Design review of a minibinder against a PadR family regulator

The target was a PadR family transcriptional regulator from Actinomycetes.

Target sequence: MPDLGAQDHIVLGLIARHGPLTPYELKARMEESIDYFWPVPHAQLYRIPARLAERGLLHEDAEETGRRRRVFQLTDAGREALRAWLADPQCAPPETRDPAQVKLFFADLGAPEDVVALARRQAAEHRRWLDRYRAMHAEIDPADTVRAQSRSRILELGIGHEQAYVDFWTELADHPDRIEHGDSASVNR

Starting binder: MIERLRELARAFRADFDNEEVIEALFKELRKVGFSEEEVFDILDILEDSPDGMEEFERIVREKL

All structures and binding outcomes described here were computed predictions, not measurements.

The first mutant, F26A with E37R, left the binder far weaker in prediction than the starting design, the initial baseline. In the binder, F26 on helix 2 had rested against target H42, while E37 on helix 3 lay against target Y24 and formed a salt bridge with R69. The mutant could not be placed reliably. Losing the ring or reversing the charge could each have been responsible.

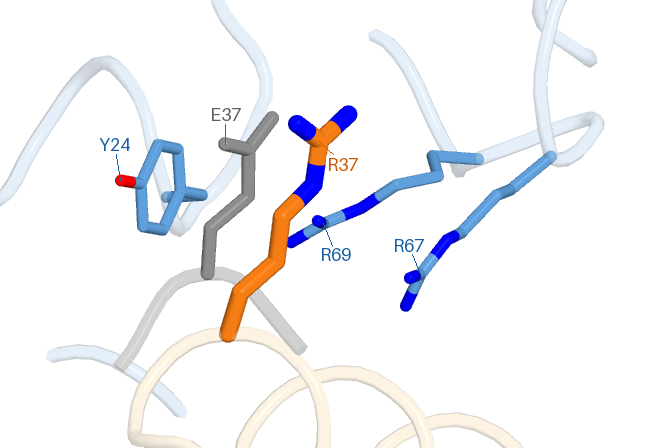
Binder swap E37R near target Y24, R67 and R69, with the old side chain gray, the new one orange and target residues blue. In every panel, a dashed line is a polar contact in that particular model; the text follows the consensus of the predictions, so the two can differ.

With I22M and D41Q, predicted binding came out far weaker than for the baseline. Binder I22, on helix 2, had nestled against target A43 and R47, and D41, on helix 3, had paired with target R69. Methionine is more flexible than isoleucine and glutamine lacks aspartate's charge, but with no dependable model of the complex, neither swap could be singled out.

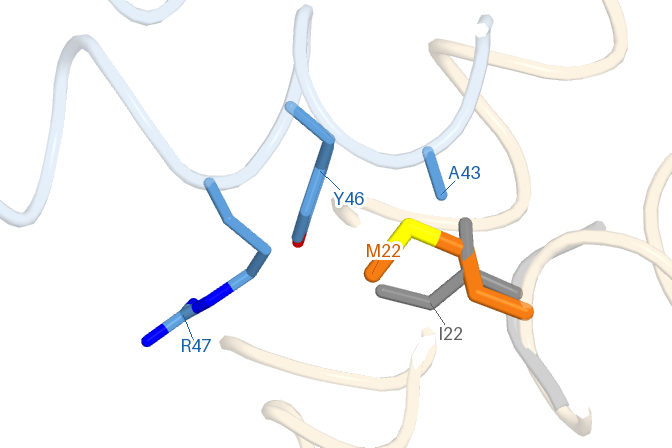
Binder swap I22M beside target A43, Y46 and R47.

The D44N mutant was expected to bind more tightly and became the baseline. On binder helix 3, D44 had hydrogen-bonded to target Y46 and leaned on R70. Asparagine kept the R70 contact but turned to the target's R68, touching it and hydrogen-bonding to its backbone. Binder S49 also reached R68, while D41 lost R69. Unlike aspartate, an amide can donate a hydrogen bond, which may have suited this target loop.

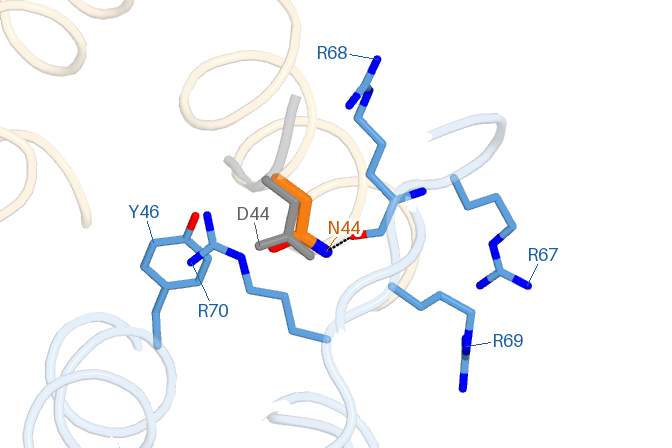
Binder swap D44N with target Y46 and R67 through R70.

With I22W in place, the binder plausibly bound far worse. Tryptophan kept target A43 and reached H42 and Y46, but gave up R47. Binder F16 lost its backbone hydrogen bond to R47, and binder E36 lost its hydrogen bond to H42 and its packing against K27. The large ring probably displaced the surrounding interface.

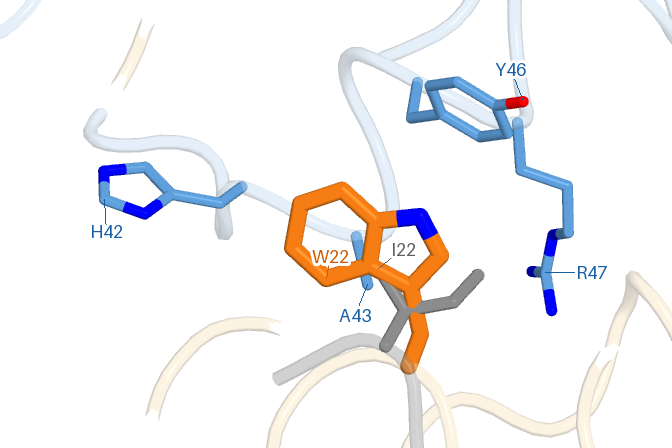
Binder swap I22W among target H42, A43, Y46 and R47.

The L43M mutant was predicted to bind less tightly than the baseline. At this position on binder helix 3, methionine reproduced leucine's packing and backbone hydrogen bond with target Y46, so the local contacts did not explain the drop. Farther off, binder E36 gained target Y24 but lost its hydrogen bond to H42, and binder E47 stopped packing against R70.

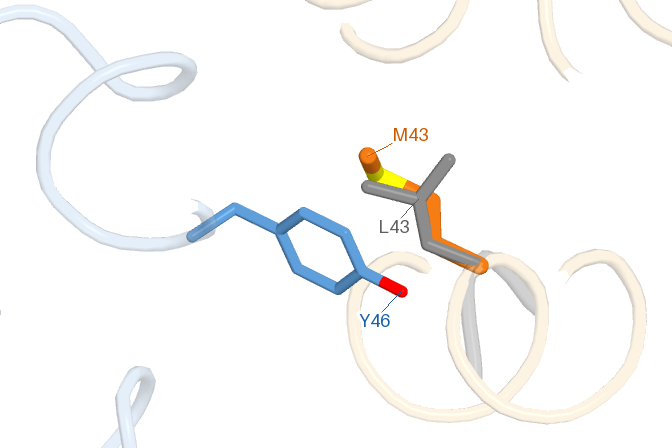
Binder swap L43M next to target Y46.

For E37R with I45E, computed affinity fell sharply. Binder E37 had by now formed its salt bridge with target R67. Arginine still lay against target Y24 but put a positive charge close to R69, a likely source of repulsion. Position 45 of helix 3 only grazed the target's loop before and after, while binder N44 and S49 lost their packing against R68. The swaps' effects could not be separated.

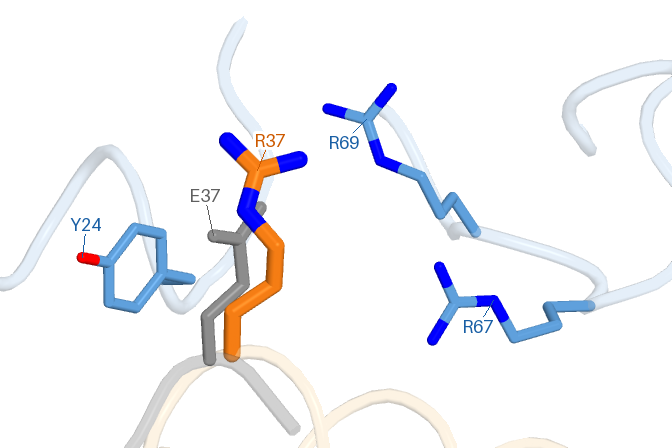
Binder swap E37R facing target Y24, R67 and R69.

Combining E37W and D41Q gave a far weaker predicted binder. Both acids had formed salt bridges with target R67. Tryptophan retained only the Y24 contact, and glutamine merely brushed R68 and R69. Binder E19, N44 and E47 also lost contacts. Together the swaps removed negative charge opposite an arginine-rich loop, which probably accounted for much of the loss.

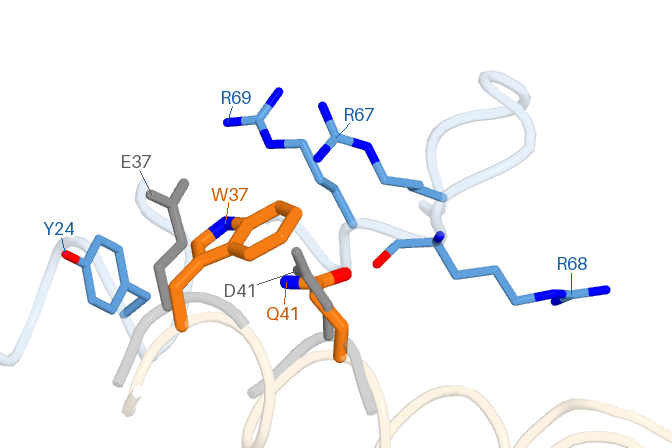
Binder swaps E37W and D41Q with target Y24, R67, R68 and R69.

With E19P, modelled binding came out about equal to the baseline, and the swap was not kept. Binder E19, early in helix 2, had touched target A43 and Q44 and hydrogen-bonded to Q44. Proline only skimmed A43. Binder F16 lost its bond to target R47, and E36 regained Y24. The glutamate's contacts appeared dispensable, though proline's fit near the start of a helix may have compensated.

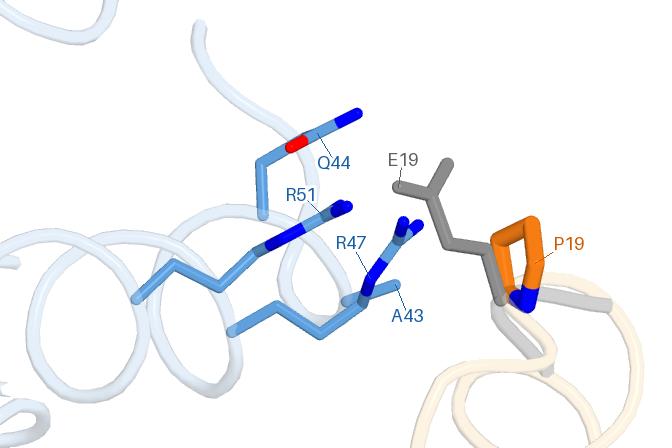
Binder swap E19P near target A43, Q44, R47 and R51.

The F26H and D41Q mutant was expected to bind far more weakly, and it yielded no trustworthy pose. Histidine offered a smaller, more polar ring where phenylalanine had met target H42, and glutamine could not replace the salt bridge to R67. Every mutant containing D41Q had fared badly, but always alongside another swap.

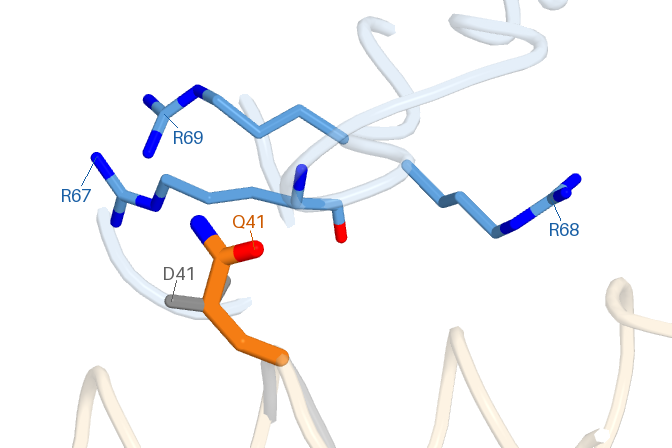
Binder swap D41Q, laid onto the earlier design's pose, with target R67, R68 and R69.

With E23Q alone, the binder plausibly bound far worse. E23, on binder helix 2, had touched target A43 and hydrogen-bonded to the backbone of H42 and A43, at the start of a target helix. The mutant had no convincing placement. A carboxylate suits the exposed NH groups at such a helix end, and a neutral amide of nearly the same shape was apparently a poor substitute.

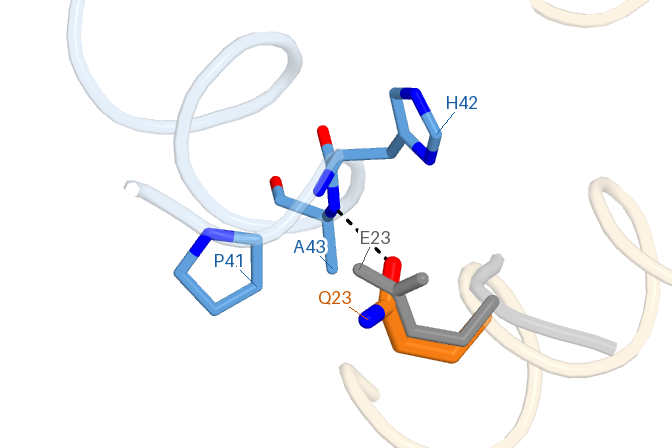
Binder swap E23Q beside target P41, H42 and A43.

The D48F mutant was predicted to bind more tightly and was carried forward as the baseline. Binder D48, on helix 3, had formed a salt bridge with target R70, and phenylalanine packed against that arginine instead. Binder D41 regained its bridge to R69, while E47 lost R70 and F16 lost its bond to R47. An aromatic face can lie favorably against arginine, which may have outweighed the lost charge pairs.

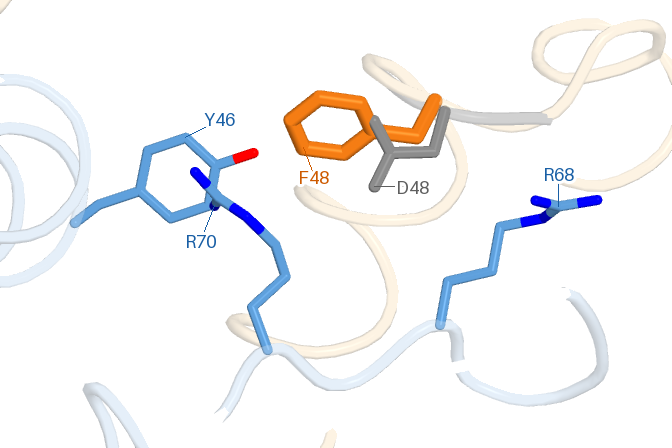
Binder swap D48F with target Y46, R68 and R70.

For E19D with E36T, computed affinity roughly matched the baseline, which stayed in place. Aspartate preserved the contact with target A43 and the hydrogen bond to Q44. Binder E36, on helix 3, had bridged to target K27 and hydrogen-bonded to H42, but sat near the like-charged E31. Threonine touched only Y24. Relief of that repulsion may have offset the lost bonds.

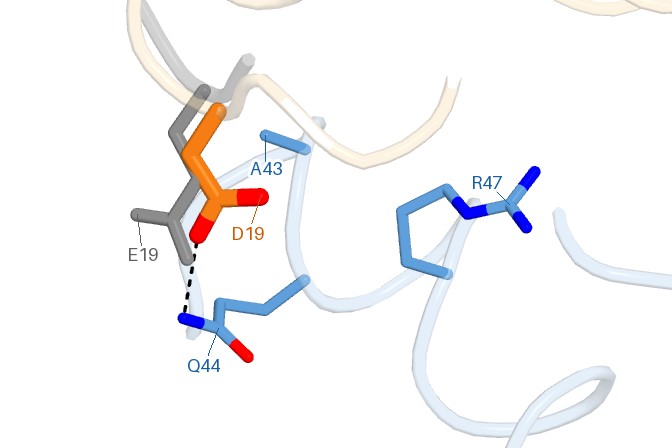
Binder swap E19D near target A43, Q44 and R47.

D17I left the binder far weaker in prediction. D17, in the loop between the binder's first two helices, had formed a salt bridge with target R47. Isoleucine still touched the arginine but could not pair with its charge, and binder E36 lost its bridge to K27 too. Hydrophobic contact seemed inadequate at this site.

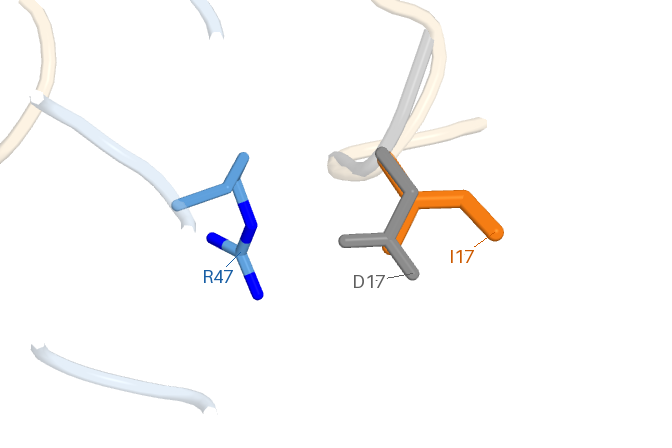
Binder swap D17I against target R47.

With E36V and E37L, predicted binding came out weaker than for the baseline. Both new side chains rested on target Y24, but the salt bridges to K27 and R69 and the hydrogen bond to H42 were gone. A new bridge from binder E19 to target R51 did not make up the difference. Given the earlier tolerance of E36T, losing E37 was the likelier cause, though this was not isolated.

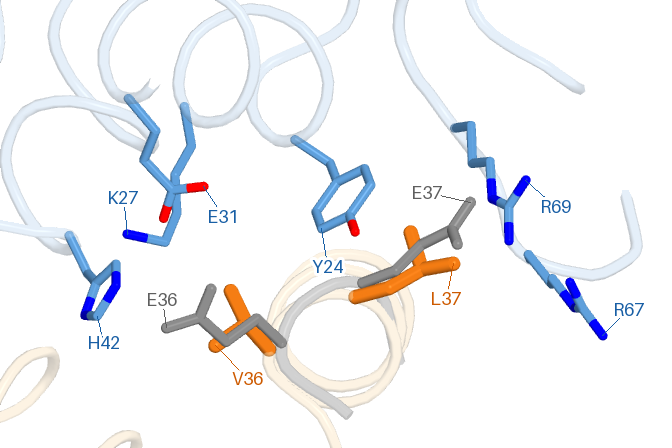
Binder swaps E36V and E37L with target Y24, K27, E31, H42, R67 and R69.

The F26E and E55Q mutant was expected to bind far more weakly, and no reliable complex emerged. Binder E55, on helix 4, had scarcely reached target G66, whereas F26 had sat against H42. Suspicion therefore fell mainly on replacing the hydrophobic ring with a charge, consistent with the other F26 mutants.

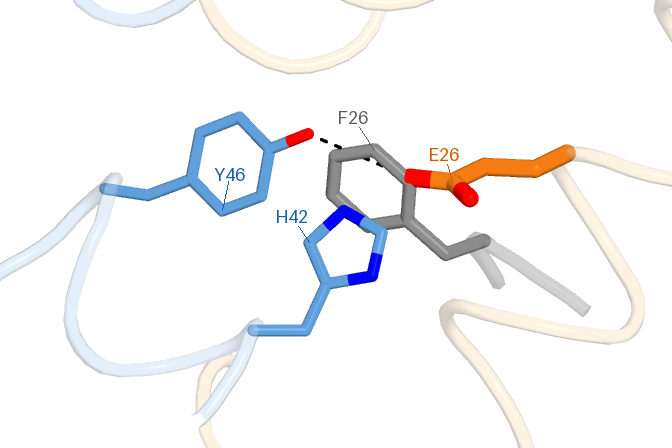
Binder swap F26E near target H42 and Y46.

With E19D alone, the binder plausibly bound about as well as the baseline, and the swap was not adopted. The shorter acid no longer packed against target Q44 but still hydrogen-bonded to it and touched A43. This suggested that E36T, its earlier partner, had also been close to neutral.

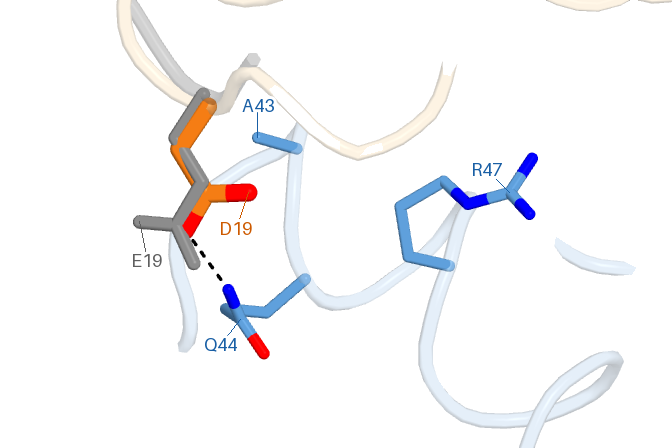
Binder swap E19D with target A43, Q44 and R47.

The L29G and R58E mutant was predicted to bind more tightly and became the baseline. Neither position, on binder helices 2 and 4 respectively, made lasting contact with the target before or after. Binder E36 and F40 gained packing against target H42, and F48 against R68, while E19 stopped packing against Q44. The benefit was presumably indirect, perhaps through helix packing or overall charge, and could not be assigned to either swap.

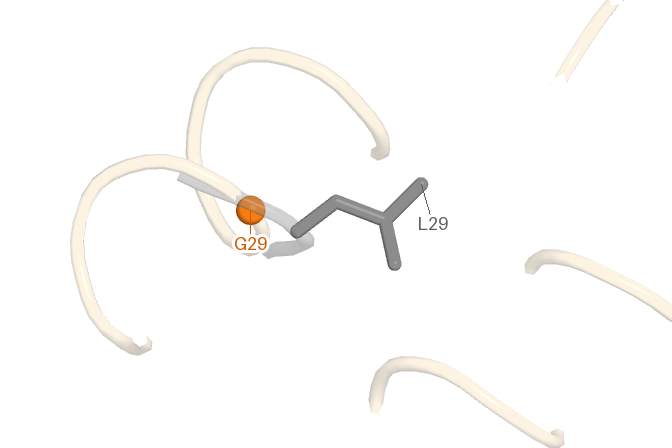
Binder swap L29G, with no target residue close enough to be drawn.

The best design carried L29G, D44N, D48F and R58E. It was predicted to bind far better than the starting binder, with a confidently modelled interface.

Final binder: MIERLRELARAFRADFDNEEVIEALFKEGRKVGFSEEEVFDILNILEFSPDGMEEFEEIVREKL

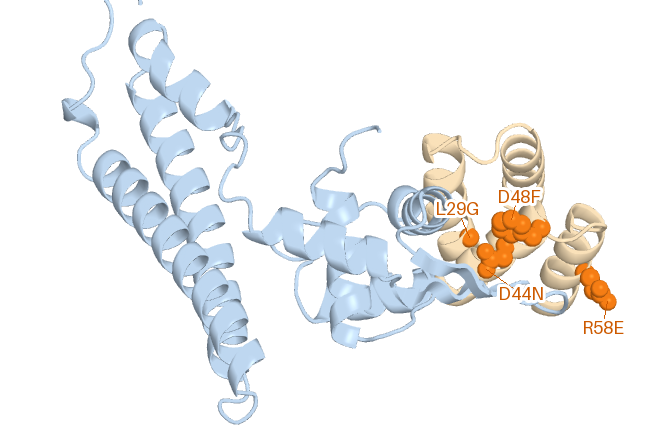
The final complex, with the target pale blue, the binder pale orange and side chains that differ from the start as orange spheres.

Overall, the predictions favored a hydrophobic center bordered by well-placed acids. Binder F12, F40 and L43 covered target Y46, with F40 also reaching P23, Y24 and H42, although F12 and F40 were never varied. I22 against target A43 and R47 was preferred to tryptophan, and L43 to methionine. F26 against target H42 looked worth keeping, though it was only changed in pairs.

The clearest cases for acids were binder D17, opposite target R47, and E23, at the backbone of target H42 and A43. Paired swaps also supported E37 and D41 facing target R67 and R69. Binder E47 bonded to target Y46 and R47 but went untested. Not every target arginine called for an acid: near R68 and R70, the predictions preferred a neutral amide at binder position 44 and an aromatic ring at 48. Binder positions 19 and 36 appeared more forgiving. The changes to avoid, on these predictions, were neutralizing D17 or E23, adding bulk at 22, replacing F26, and removing or reversing the charges at 37 and 41.